The protein to be bound here is a DP-EP family protein from Shewanella, and the sequence shown may be only one domain of it. The chosen site poses a mixed chemical problem. Much of it is greasy: Ala64, Phe65, Ile102, Leu111, Leu112 and Val113 lie on strands, and Pro68 and Phe69 on a loop. Yet Asp74 and Asp91 bring negative charge, Gln100 and Asn108 are polar, and stretches of backbone can still take hydrogen bonds. A binder has to cover the grease without leaving the polar groups unsatisfied.

The target's sequence: MLKATKSAESTPATVTVIVTVNLNVNGAPVFTYSDENIVINEETTITYALTDNTGKGLKFNGVAFCNPFDGIIDSVNVINNGDSIELTDTDKIVGTTSFQFILTNTVNTLLLVSADPQVINKNKD

The binder is an 89-residue minibinder that meets this surface with its first two helices and the loop joining them. The starting binder: QRYWYTERNLRIIAGYLAAHMLALAEGELPERQRRMALQFLRAIRDFVRANRRDPEFRRAVRSAIARVRRRVRGNPKARRYFEFVFGDQ

Modelled complex:
């Protein structure tokens, strides 16, 4: 009896992380995240969505990878007019990558790096 | 505004810039990694271009730019990426 079915992998997994920025009592930006240690084990799109409580009109401008050539993340897309940034992993390369967010304001007169590196762990499934 | 250009913030960005310029200069990157690295450089270039006439900006970033220049000084290809980001100021 033949196995009748060959299925493609399911659609890529999605993960959403909320990035919240507040000002502390000294007026300095404070970043908090709904998840800080992302673990993926299949093709995944990770969307970071900005909740900006600073009143400065913050927008994502990009990311800076600590090791830009580890190959774990395959693309970076700023979406929703800078209110979200999307990182995709579409291959089998495993390991740990880290990065910091780069943010600007609507008129591109402020430049802010997130306080701590964010980490993505890609494991075998 | 001035608060968001802290010395720590600028030093971190300068370190990332230098690392990306050196990595791009090293050569034969997979196209997607090259594209992502250039994406980062372009974002910083556009920010620099938008602010280059502001005396406060120029003063605030002077040390960070010098740090990047020093890191890429011995690498002709990396200096081309330095000029790509900073060359019109």
């Amino acid at each position: 009896m033949l196995k009748a079915t060959k299925s493609a992998e399911s659609t890529p997994a999605t993960v959403t992380v909320i990035v919240t920025v507040n000002l502390n009592v000294n007026g300095a930006p404070v970043f908090t995240y709904s998840d800080e240690n992302i673990v993926i084990n299949e093709e995944t799109t990770i969307t970071y969505a900005l909740t900006d409580n600073t009143g400065k009109g913050l927008k994502f401008n990009g990311v800076a990878f600590c090791n830009p050539f580890d190959g774990i993340i395959d693309s970076v897309n700023v979406i929703n007019n800078g209110d979200s940034i999307e990182l995709t992993d579409t291959d089998k390369i495993v390991g740990t990558t880290s990065f910091q967010f780069i943010l600007t304001n609507t008129v591109n007169t402020l430049l802010l790096v997130s306080a701590d590196p964010q980490v993505i762990n890609k494991n075998k499934d | 505004q001035r608060y968001w250009y802290t010395e720590r913030n600028l030093r971190i960005i300068a370190g990332y810039l230098a690392a990306h310029m050196l990595a791009l200069a090293e050569g034969e990157l997979p196209e997607r990694q090259r594209r992502m690295a250039l994406q980062f450089l372009r974002a910083i270039r556009d920010f620099v271009r938008a602010n280059r006439r502001d005396p406060e900006f120029r003063r605030a970033v002077r040390s960070a730019i010098a740090r990047v220049r020093r890191r890429v000084r011995g690498n002709p290809k990396a200096r081309r990426y330095f000029e790509f980001v900073f060359g019109d100021q």

Everything below, structures and outcomes alike, is computed rather than measured: the verdicts come from a model's scoring of the interface. Each trial alters the reference, meaning the best design so far, and its mutations are kept only if the result is predicted to beat that reference.

Start on helix 2 of the binder, where Met36 lies against the target's Ile73, Asp74, Ser75 and Val76. Does Met36Ile make the binder–target association less stable?

Prediction: no, association becomes more stable, by a clear margin, and Ile36 joins the reference. It keeps Asp74, Ser75 and Val76 and exchanges Ile73 for Phe65. Nearby, the binder's His20 also reaches Phe65, while Ala23 and Leu29 reach Pro68. A likely reason is that a compact, branched side chain suits this greasy patch better than a long, flexible one.

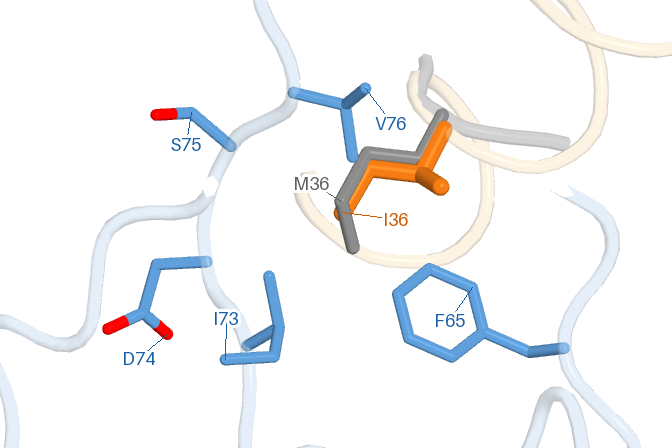
Met36Ile in close-up, with the old side chain gray, the new one orange and the target's Phe65, Ile73, Asp74, Ser75 and Val76 blue. Throughout, dashed lines are the polar contacts of just the one model drawn; the discussion ignores those that don't recur across predictions.

The next trial pairs two mutations. Leu29, in the loop between the helices, touches the target's Pro68 and Phe69. Arg32, at the start of helix 2, forms a salt bridge with Asp74 and a hydrogen bond to Thr90. Tell me what Leu29Phe together with Arg32Leu does to affinity for the target.

Prediction: lowers it, plainly, so the reference stands. Phe29 keeps Phe69 but loses Pro68, even as the binder's Leu24, Gln33 and Ala37 gain contact with Phe69. Leu32 has only a faint touch on Asp74. Losing a positive charge beside an aspartate is the likelier cost, though the pair cannot be split.

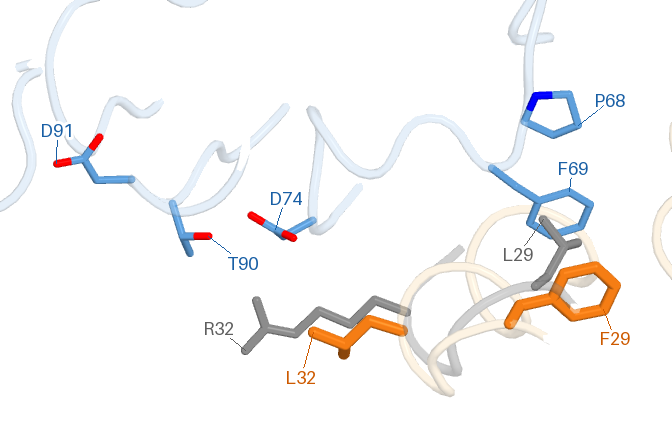
Leu29Phe and Arg32Leu in close-up, with the target's Pro68, Phe69, Asp74, Thr90 and Asp91.

Now consider His20 on helix 1, which rests on the target's Ala64, Phe65 and Pro68, along with Leu29 on Pro68 and Phe69. Label the His20Phe, Leu29Met variant as gain, loss, or neutral with respect to binding.

Prediction: loss, and a large one. The reference is unchanged. Oddly, Phe20 and Met29 keep every target contact of the residues they replace. The contacts therefore don't explain the drop, nor do they show which mutation is responsible.

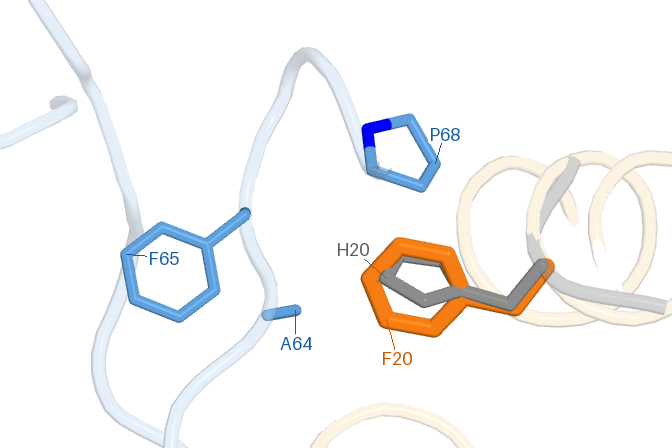
His20Phe in close-up, with the target's Ala64, Phe65 and Pro68.

Phe40, midway along helix 2, sits on the target's Ala64 and Ile102. Tyrosine has the same ring plus a hydroxyl. Does the Phe40Tyr variant represent an improvement in binding to the target?

Prediction: no, a large regression, and Phe40 stays. Tyr40 still covers Ala64 and Ile102. Elsewhere the binder's Ala50 gains Asn108 and its Asn9 loses Leu112. Since this mutation stands alone, the added hydroxyl is the natural suspect: it probably pays a price for sitting among aliphatic groups with no polar partner seen.

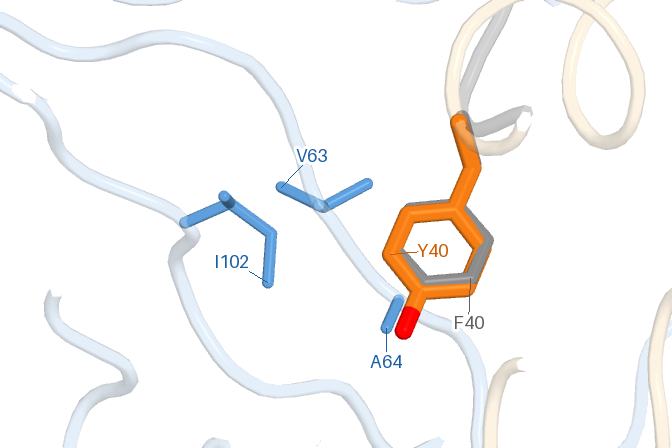
Phe40Tyr in close-up, with the target's Val63, Ala64 and Ile102.

Arg32 returns, still bridged to the target's Asp74 and hydrogen-bonded to Thr90. Further along helix 2, Asp46 just grazes Asn108. Does Arg32Gln with Asp46Gln make the association less stable?

Prediction: yes, much less stable, and neither mutation is kept. Gln32 still lies on Asp74 but has no salt bridge, while Gln46 grazes Asn108 as before. Ala50 picks up Asn108, and His20 lets go of Ala64. The missing positive charge at 32 probably matters most, but the variant does not isolate it.

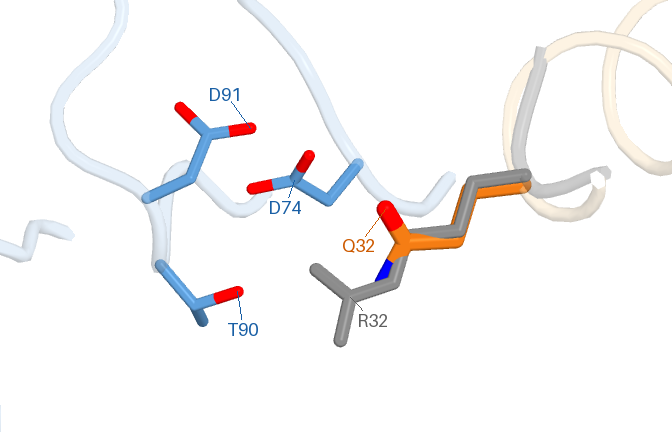
Arg32Gln in close-up, with the target's Asp74, Thr90 and Asp91.

Two residues shrink together in the next trial. Ile12 on helix 1 touches the target's Val113, and Phe47 on helix 2 spans Asn108, Thr109, Leu110 and Leu111. Tell me what Ile12Val plus Phe47Val does to affinity for the target.

Prediction: leaves it about unchanged, so the reference is retained. Val12 holds on to Val113. Val47 keeps Asn108 and Leu111 but gives up Thr109 and Leu110, while the binder's Ala43 gains Asn61. That new contact may offset part of the lost ring surface.

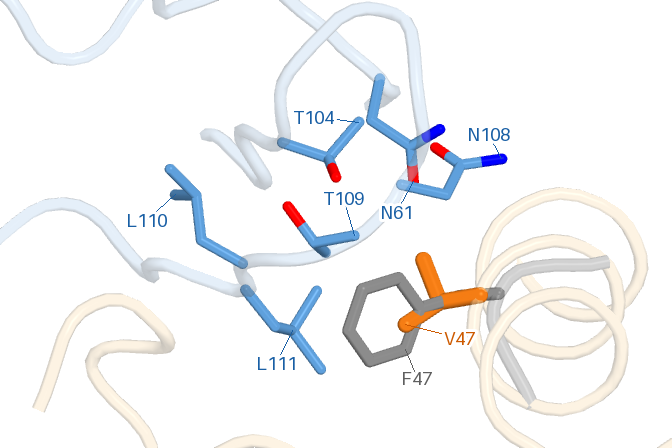
Phe47Val in close-up, with the target's Asn61, Thr104, Asn108, Thr109, Leu110 and Leu111.

Staying on helix 2, Arg35 only brushes the target's Asp74, and Ile44 packs against Leu111. Label the Arg35Glu, Ile44Phe variant as gain, loss, or neutral with respect to binding.

Prediction: loss, again large, with the reference unaltered. Glu35 has no steady contact with the target, and Phe44 still meets Leu111. The damage shows on helix 1, where Asn9 loses its hydrogen bonds to the backbone of Leu111 and Val113 and its packing on Leu112. Placing a negative charge near Asp74 may contribute, but so may the bulkier residue 44.

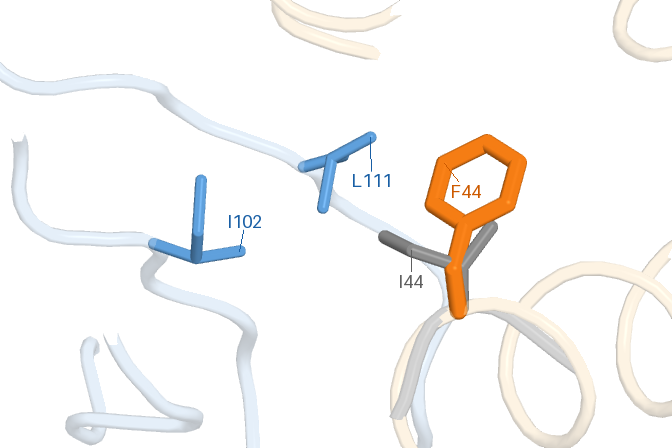
Ile44Phe in close-up, with the target's Ile102 and Leu111.

Gln39, on helix 2, has a side chain that hydrogen-bonds to the backbone of the target's Val76. Glu28, in the loop, barely meets Phe69. Does the Glu28Asp, Gln39Glu variant represent an improvement in binding to the target?

Prediction: no, a large regression, and both original residues remain. Glu39 loses the hydrogen bond and only skims Val76. Asp28 is as marginal as Glu28 was, and Asn9 drops Leu112. The lost hydrogen bond is a plausible main cause, though two mutations are in play.

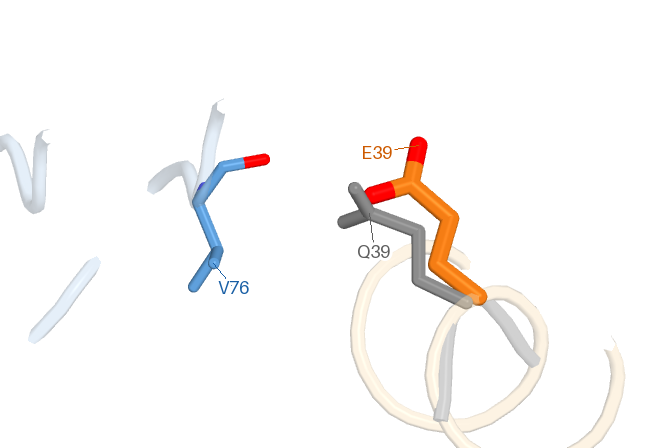
Gln39Glu in close-up, with the target's Val76.

Tyr16 is a busy residue of helix 1: it packs on the target's Ala64, Phe65, Cys66 and Gln100, and hydrogen-bonds to Gln100. Ser63, on helix 3, has no steady contact with the target. Does Tyr16Glu with Ser63Ala make the association less stable?

Prediction: yes, far less stable, and the reference keeps Tyr16 and Ser63. Glu16 retains only Ala64. His20 gains a hydrogen bond to the backbone of Phe65, but Asn9 loses Leu112. A short, charged acid probably makes a poor substitute for a broad ring over a largely greasy patch, and residue 63 offers no contact to blame.

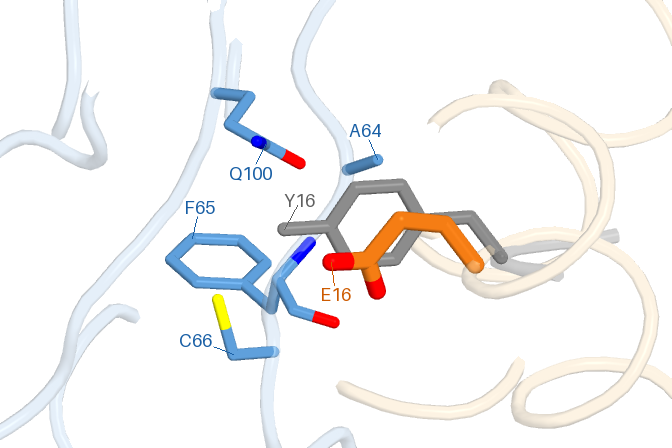
Tyr16Glu in close-up, with the target's Ala64, Phe65, Cys66 and Gln100.

The same tyrosine now meets a long, positively charged replacement, alongside a change at Leu29, which still covers Pro68 and Phe69. Tell me what Tyr16Arg plus Leu29Phe does to affinity for the target.

Prediction: leaves it about the same, so the reference holds. Arg16 keeps Ala64, Cys66 and the hydrogen bond to Gln100, losing Phe65. Phe29 keeps only Phe69, though Leu24, Gln33 and Ala37 reach that ring too. Asn9 loses Leu112, Arg32 its hydrogen bond to Thr90, and Gln33 its contact with Gly71. Arginine's length and polarity may let it keep much of tyrosine's role.

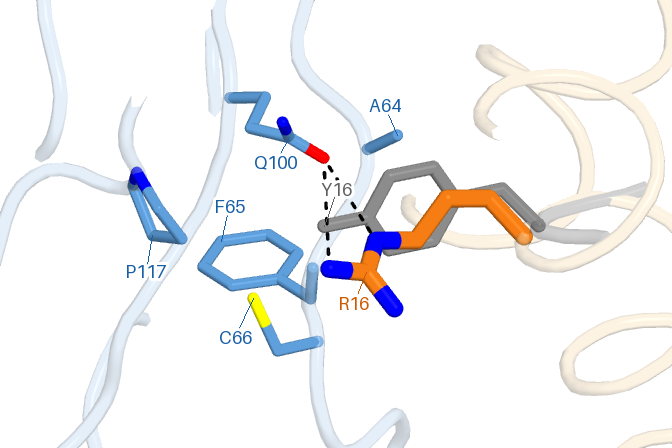
Tyr16Arg in close-up, with the target's Ala64, Phe65, Cys66, Gln100 and Pro117.

Back to position 36, where the reference's isoleucine covers the target's Phe65, Asp74, Ser75 and Val76. Label the Ile36Ala variant as gain, loss, or neutral with respect to binding.

Prediction: loss, a large one, so Ile36 stays. Ala36 reaches only Val76. On helix 1, Asn9 also loses its hydrogen bond to the backbone of Leu111 and its packing on Leu112, and Ile12 loses Val113. With a single mutation the inference is fairly direct: alanine is too small to fill this spot.

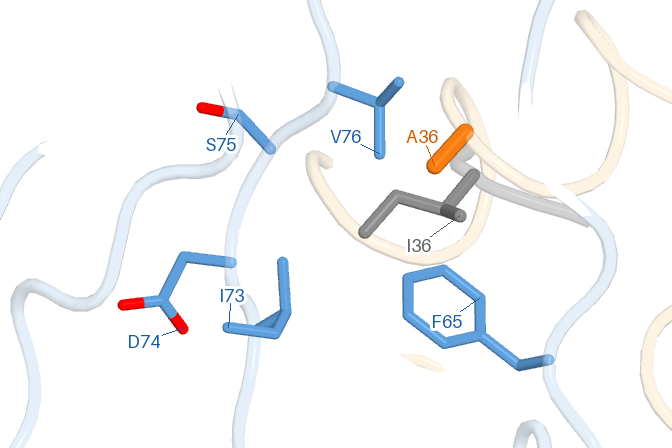
Ile36Ala in close-up, with the target's Phe65, Ile73, Asp74, Ser75 and Val76.

Move to the start of helix 1. Thr6 has no steady contact with the target, whereas Asn9 hydrogen-bonds to the backbone of Leu111 and Val113 and packs on Leu112 and Val113. Does the Thr6Val, Asn9Ser variant represent an improvement in binding to the target?

Prediction: yes, a clear improvement, and both mutations enter the reference. Val6 lightly touches Thr109 and Leu111. Ser9 keeps both backbone hydrogen bonds and packs on Leu111 and Val113. Tyr5 gains Lys56 and a hydrogen bond to the backbone of Gly27, and Arg8 gains Pro29, while Trp4 gives up Leu23, Lys56 and Leu110. A greasier residue 6 near Leu111 may help, but the credit is shared.

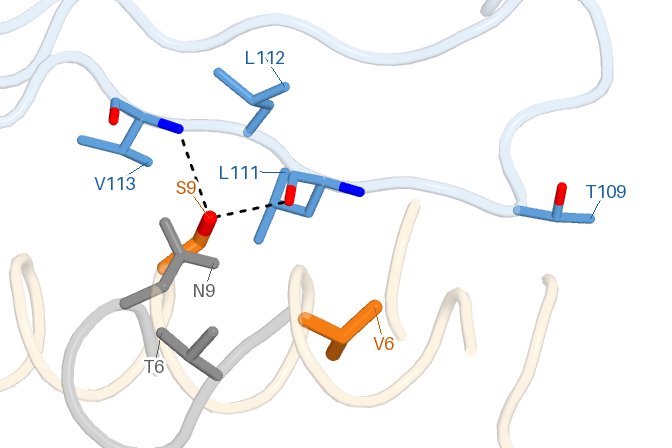
Thr6Val and Asn9Ser in close-up, with the target's Thr109, Leu111, Leu112 and Val113.

Ser9 now holds those backbone hydrogen bonds to the target, and Phe47 again spans Asn108 to Leu111. Does Ser9Arg with Phe47Val make the association less stable?

Prediction: yes, plainly less stable, and the reference keeps Ser9 and Phe47. Arg9 loses both hydrogen bonds and packs on Val113 and Ala115. Val47 keeps only Leu111. Ala43 gains Asn61, including a hydrogen bond from its own backbone, but Tyr5 loses Gly27, Lys56 and Leu110. The lost hydrogen bonds at 9 are a reasonable suspect, while the smaller residue 47 may share the blame.

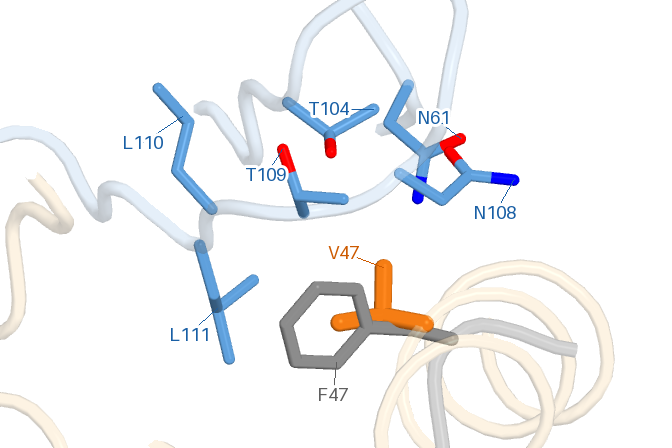
Phe47Val in close-up, with the target's Asn61, Thr104, Asn108, Thr109, Leu110 and Leu111.

Two acids come next on helix 2. Ile36 lies on the target's Phe65, Asp74, Ser75 and Val76, and Ala43 barely meets Asn61. Tell me what Ile36Asp plus Ala43Glu does to affinity for the target.

Prediction: lowers it, by a wide margin, and the reference is kept. Asp36 merely skims Asp74, and Glu43 skims Asn61 and Gly62. Trp4 gains Leu23, Lys56 and Leu110, as Tyr5 loses Gly27, Lys56 and Leu110. An acid at 36 gives up greasy cover and faces a like charge, which probably hurts, though residue 43 changes too.

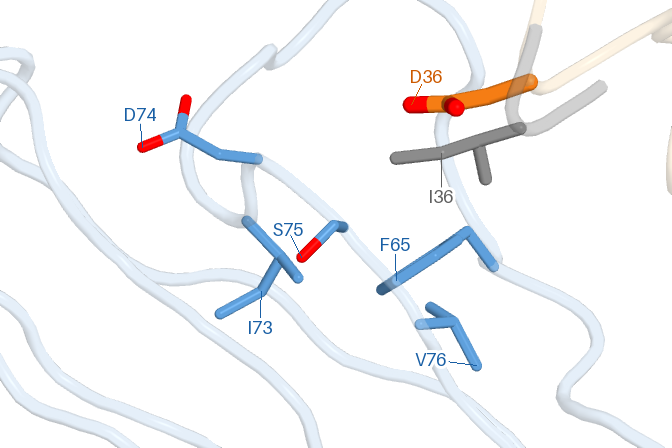
Ile36Asp in close-up, with the target's Phe65, Ile73, Asp74, Ser75 and Val76.

Larger greasy residues now go in at both places: Val6, which lightly touches the target's Thr109 and Leu111, and Ala43, which barely meets Asn61. Label the Val6Phe, Ala43Val variant as gain, loss, or neutral with respect to binding.

Prediction: gain, a clear one, and both mutations are carried forward. Phe6 packs on Leu111, and their backbones share a hydrogen bond. Val43 packs on Asn61 and Ile102. Ile12 gains Val113, Tyr16 gains Phe65, and the backbone of Asp46 hydrogen-bonds to Asn108. In exchange, Arg8 loses Pro29 and Ser9 loses Leu111. Added greasy surface is the likely benefit, with no telling which mutation gives more.

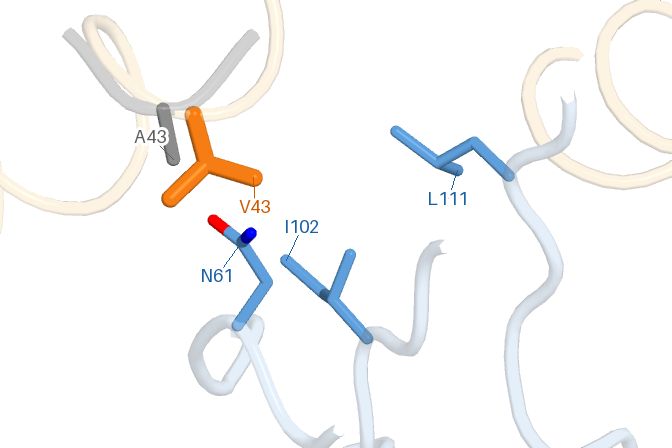
Ala43Val in close-up, with the target's Asn61, Ile102 and Leu111.

Leu29 is changed once more, this time alone. It still covers the target's Pro68 and Phe69. Does the Leu29His variant represent an improvement in binding to the target?

Prediction: no, a plain regression, so Leu29 remains. His29 keeps Phe69 but not Pro68. Ile13 gains Ile102, and Leu24 and Gln33 gain Phe69, but Trp4 and Tyr5 lose Gly27. A more polar ring is probably a weaker partner for this proline-and-phenylalanine corner.

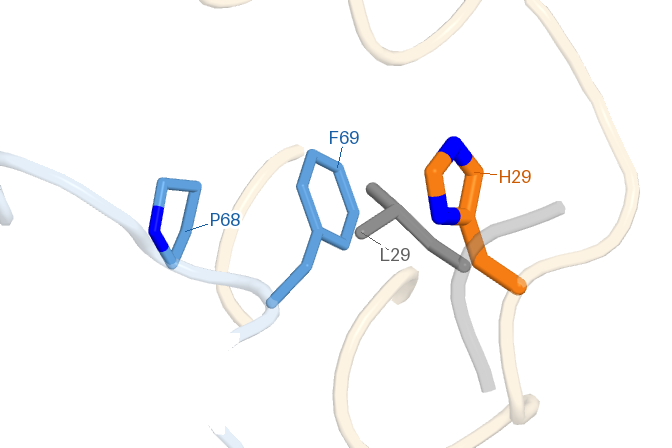
Leu29His in close-up, with the target's Pro68 and Phe69.

Gln39 still hydrogen-bonds to the backbone of the target's Val76. Does Gln39Trp make the association less stable?

Prediction: yes, far less stable, and Gln39 is retained. Trp39 spreads over Asn61, Gly62, Val76 and Val78, and His20 gains Ala64. However, the hydrogen bond is gone, Trp4 loses Gly27 and Ala28, and Phe6 loses Leu111. More contact at one position evidently doesn't make up for this; the lost hydrogen bond and the sheer bulk are both plausible causes.

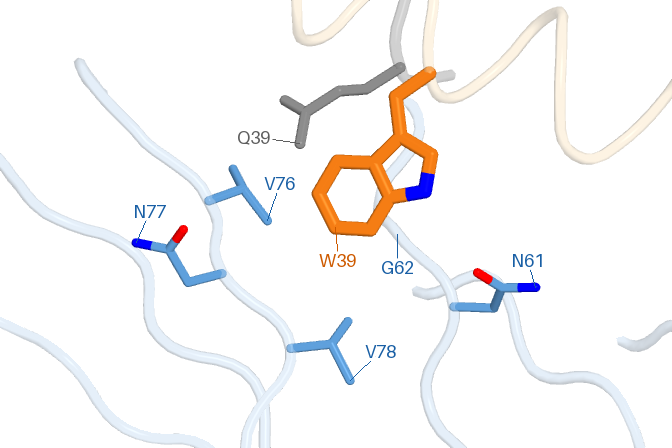
Gln39Trp in close-up, with the target's Asn61, Gly62, Val76, Asn77 and Val78.

The best design is therefore the reference that contains Phe6, Ser9, Ile36 and Val43, and it is predicted to bind far better than the starting binder. Its sequence: QRYWYFERSLRIIAGYLAAHMLALAEGELPERQRRIALQFLRVIRDFVRANRRDPEFRRAVRSAIARVRRRVRGNPKARRYFEFVFGDQ

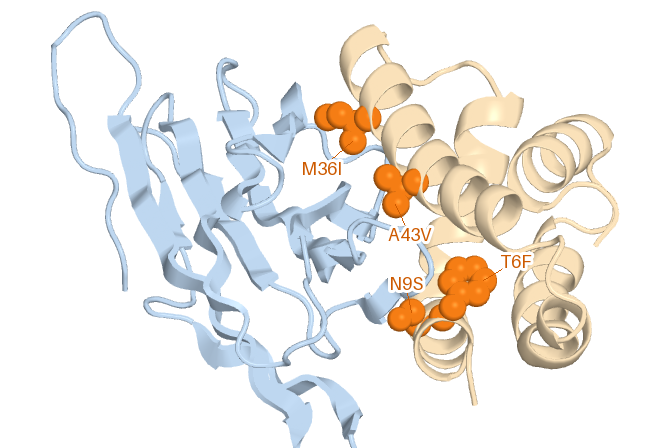
The whole final complex, with the target pale blue, the binder pale orange and the side chains that differ from the start shown as orange spheres.

What does this target want from a binder? The predictions favor greasy side chains of the right size at the center. Position 36 wants a branched aliphatic: isoleucine is preferred to methionine, alanine is too small, and aspartate fares badly in a paired trial. Position 40 wants phenylalanine without a hydroxyl. Phenylalanine at 6 and valine at 43 look favorable against Leu111, Asn61 and Ile102, though they are tested only together.

Polar positions need particular partners. Gln39 is best left alone, since both replacements lose its hydrogen bond to the backbone of Val76 and fare far worse. Arg32 appears to be worth keeping for its salt bridge with Asp74, though both trials that remove it change another residue too. At 9, a small polar residue that reaches the backbone of Val113 looks better than arginine, again with paired changes clouding the view. Position 16 accepts tyrosine, and seemingly arginine, but not glutamate.

Leucine remains the preferred choice at 29: histidine alone is worse, while phenylalanine and methionine are tried only in company. Phe47 has some slack, since valine there is neutral in one pair and part of a loss in another. Above all, the predictions advise against placing acids near Asp74, polar groups against the greasy strands, or bulk where a hydrogen bond already does the work.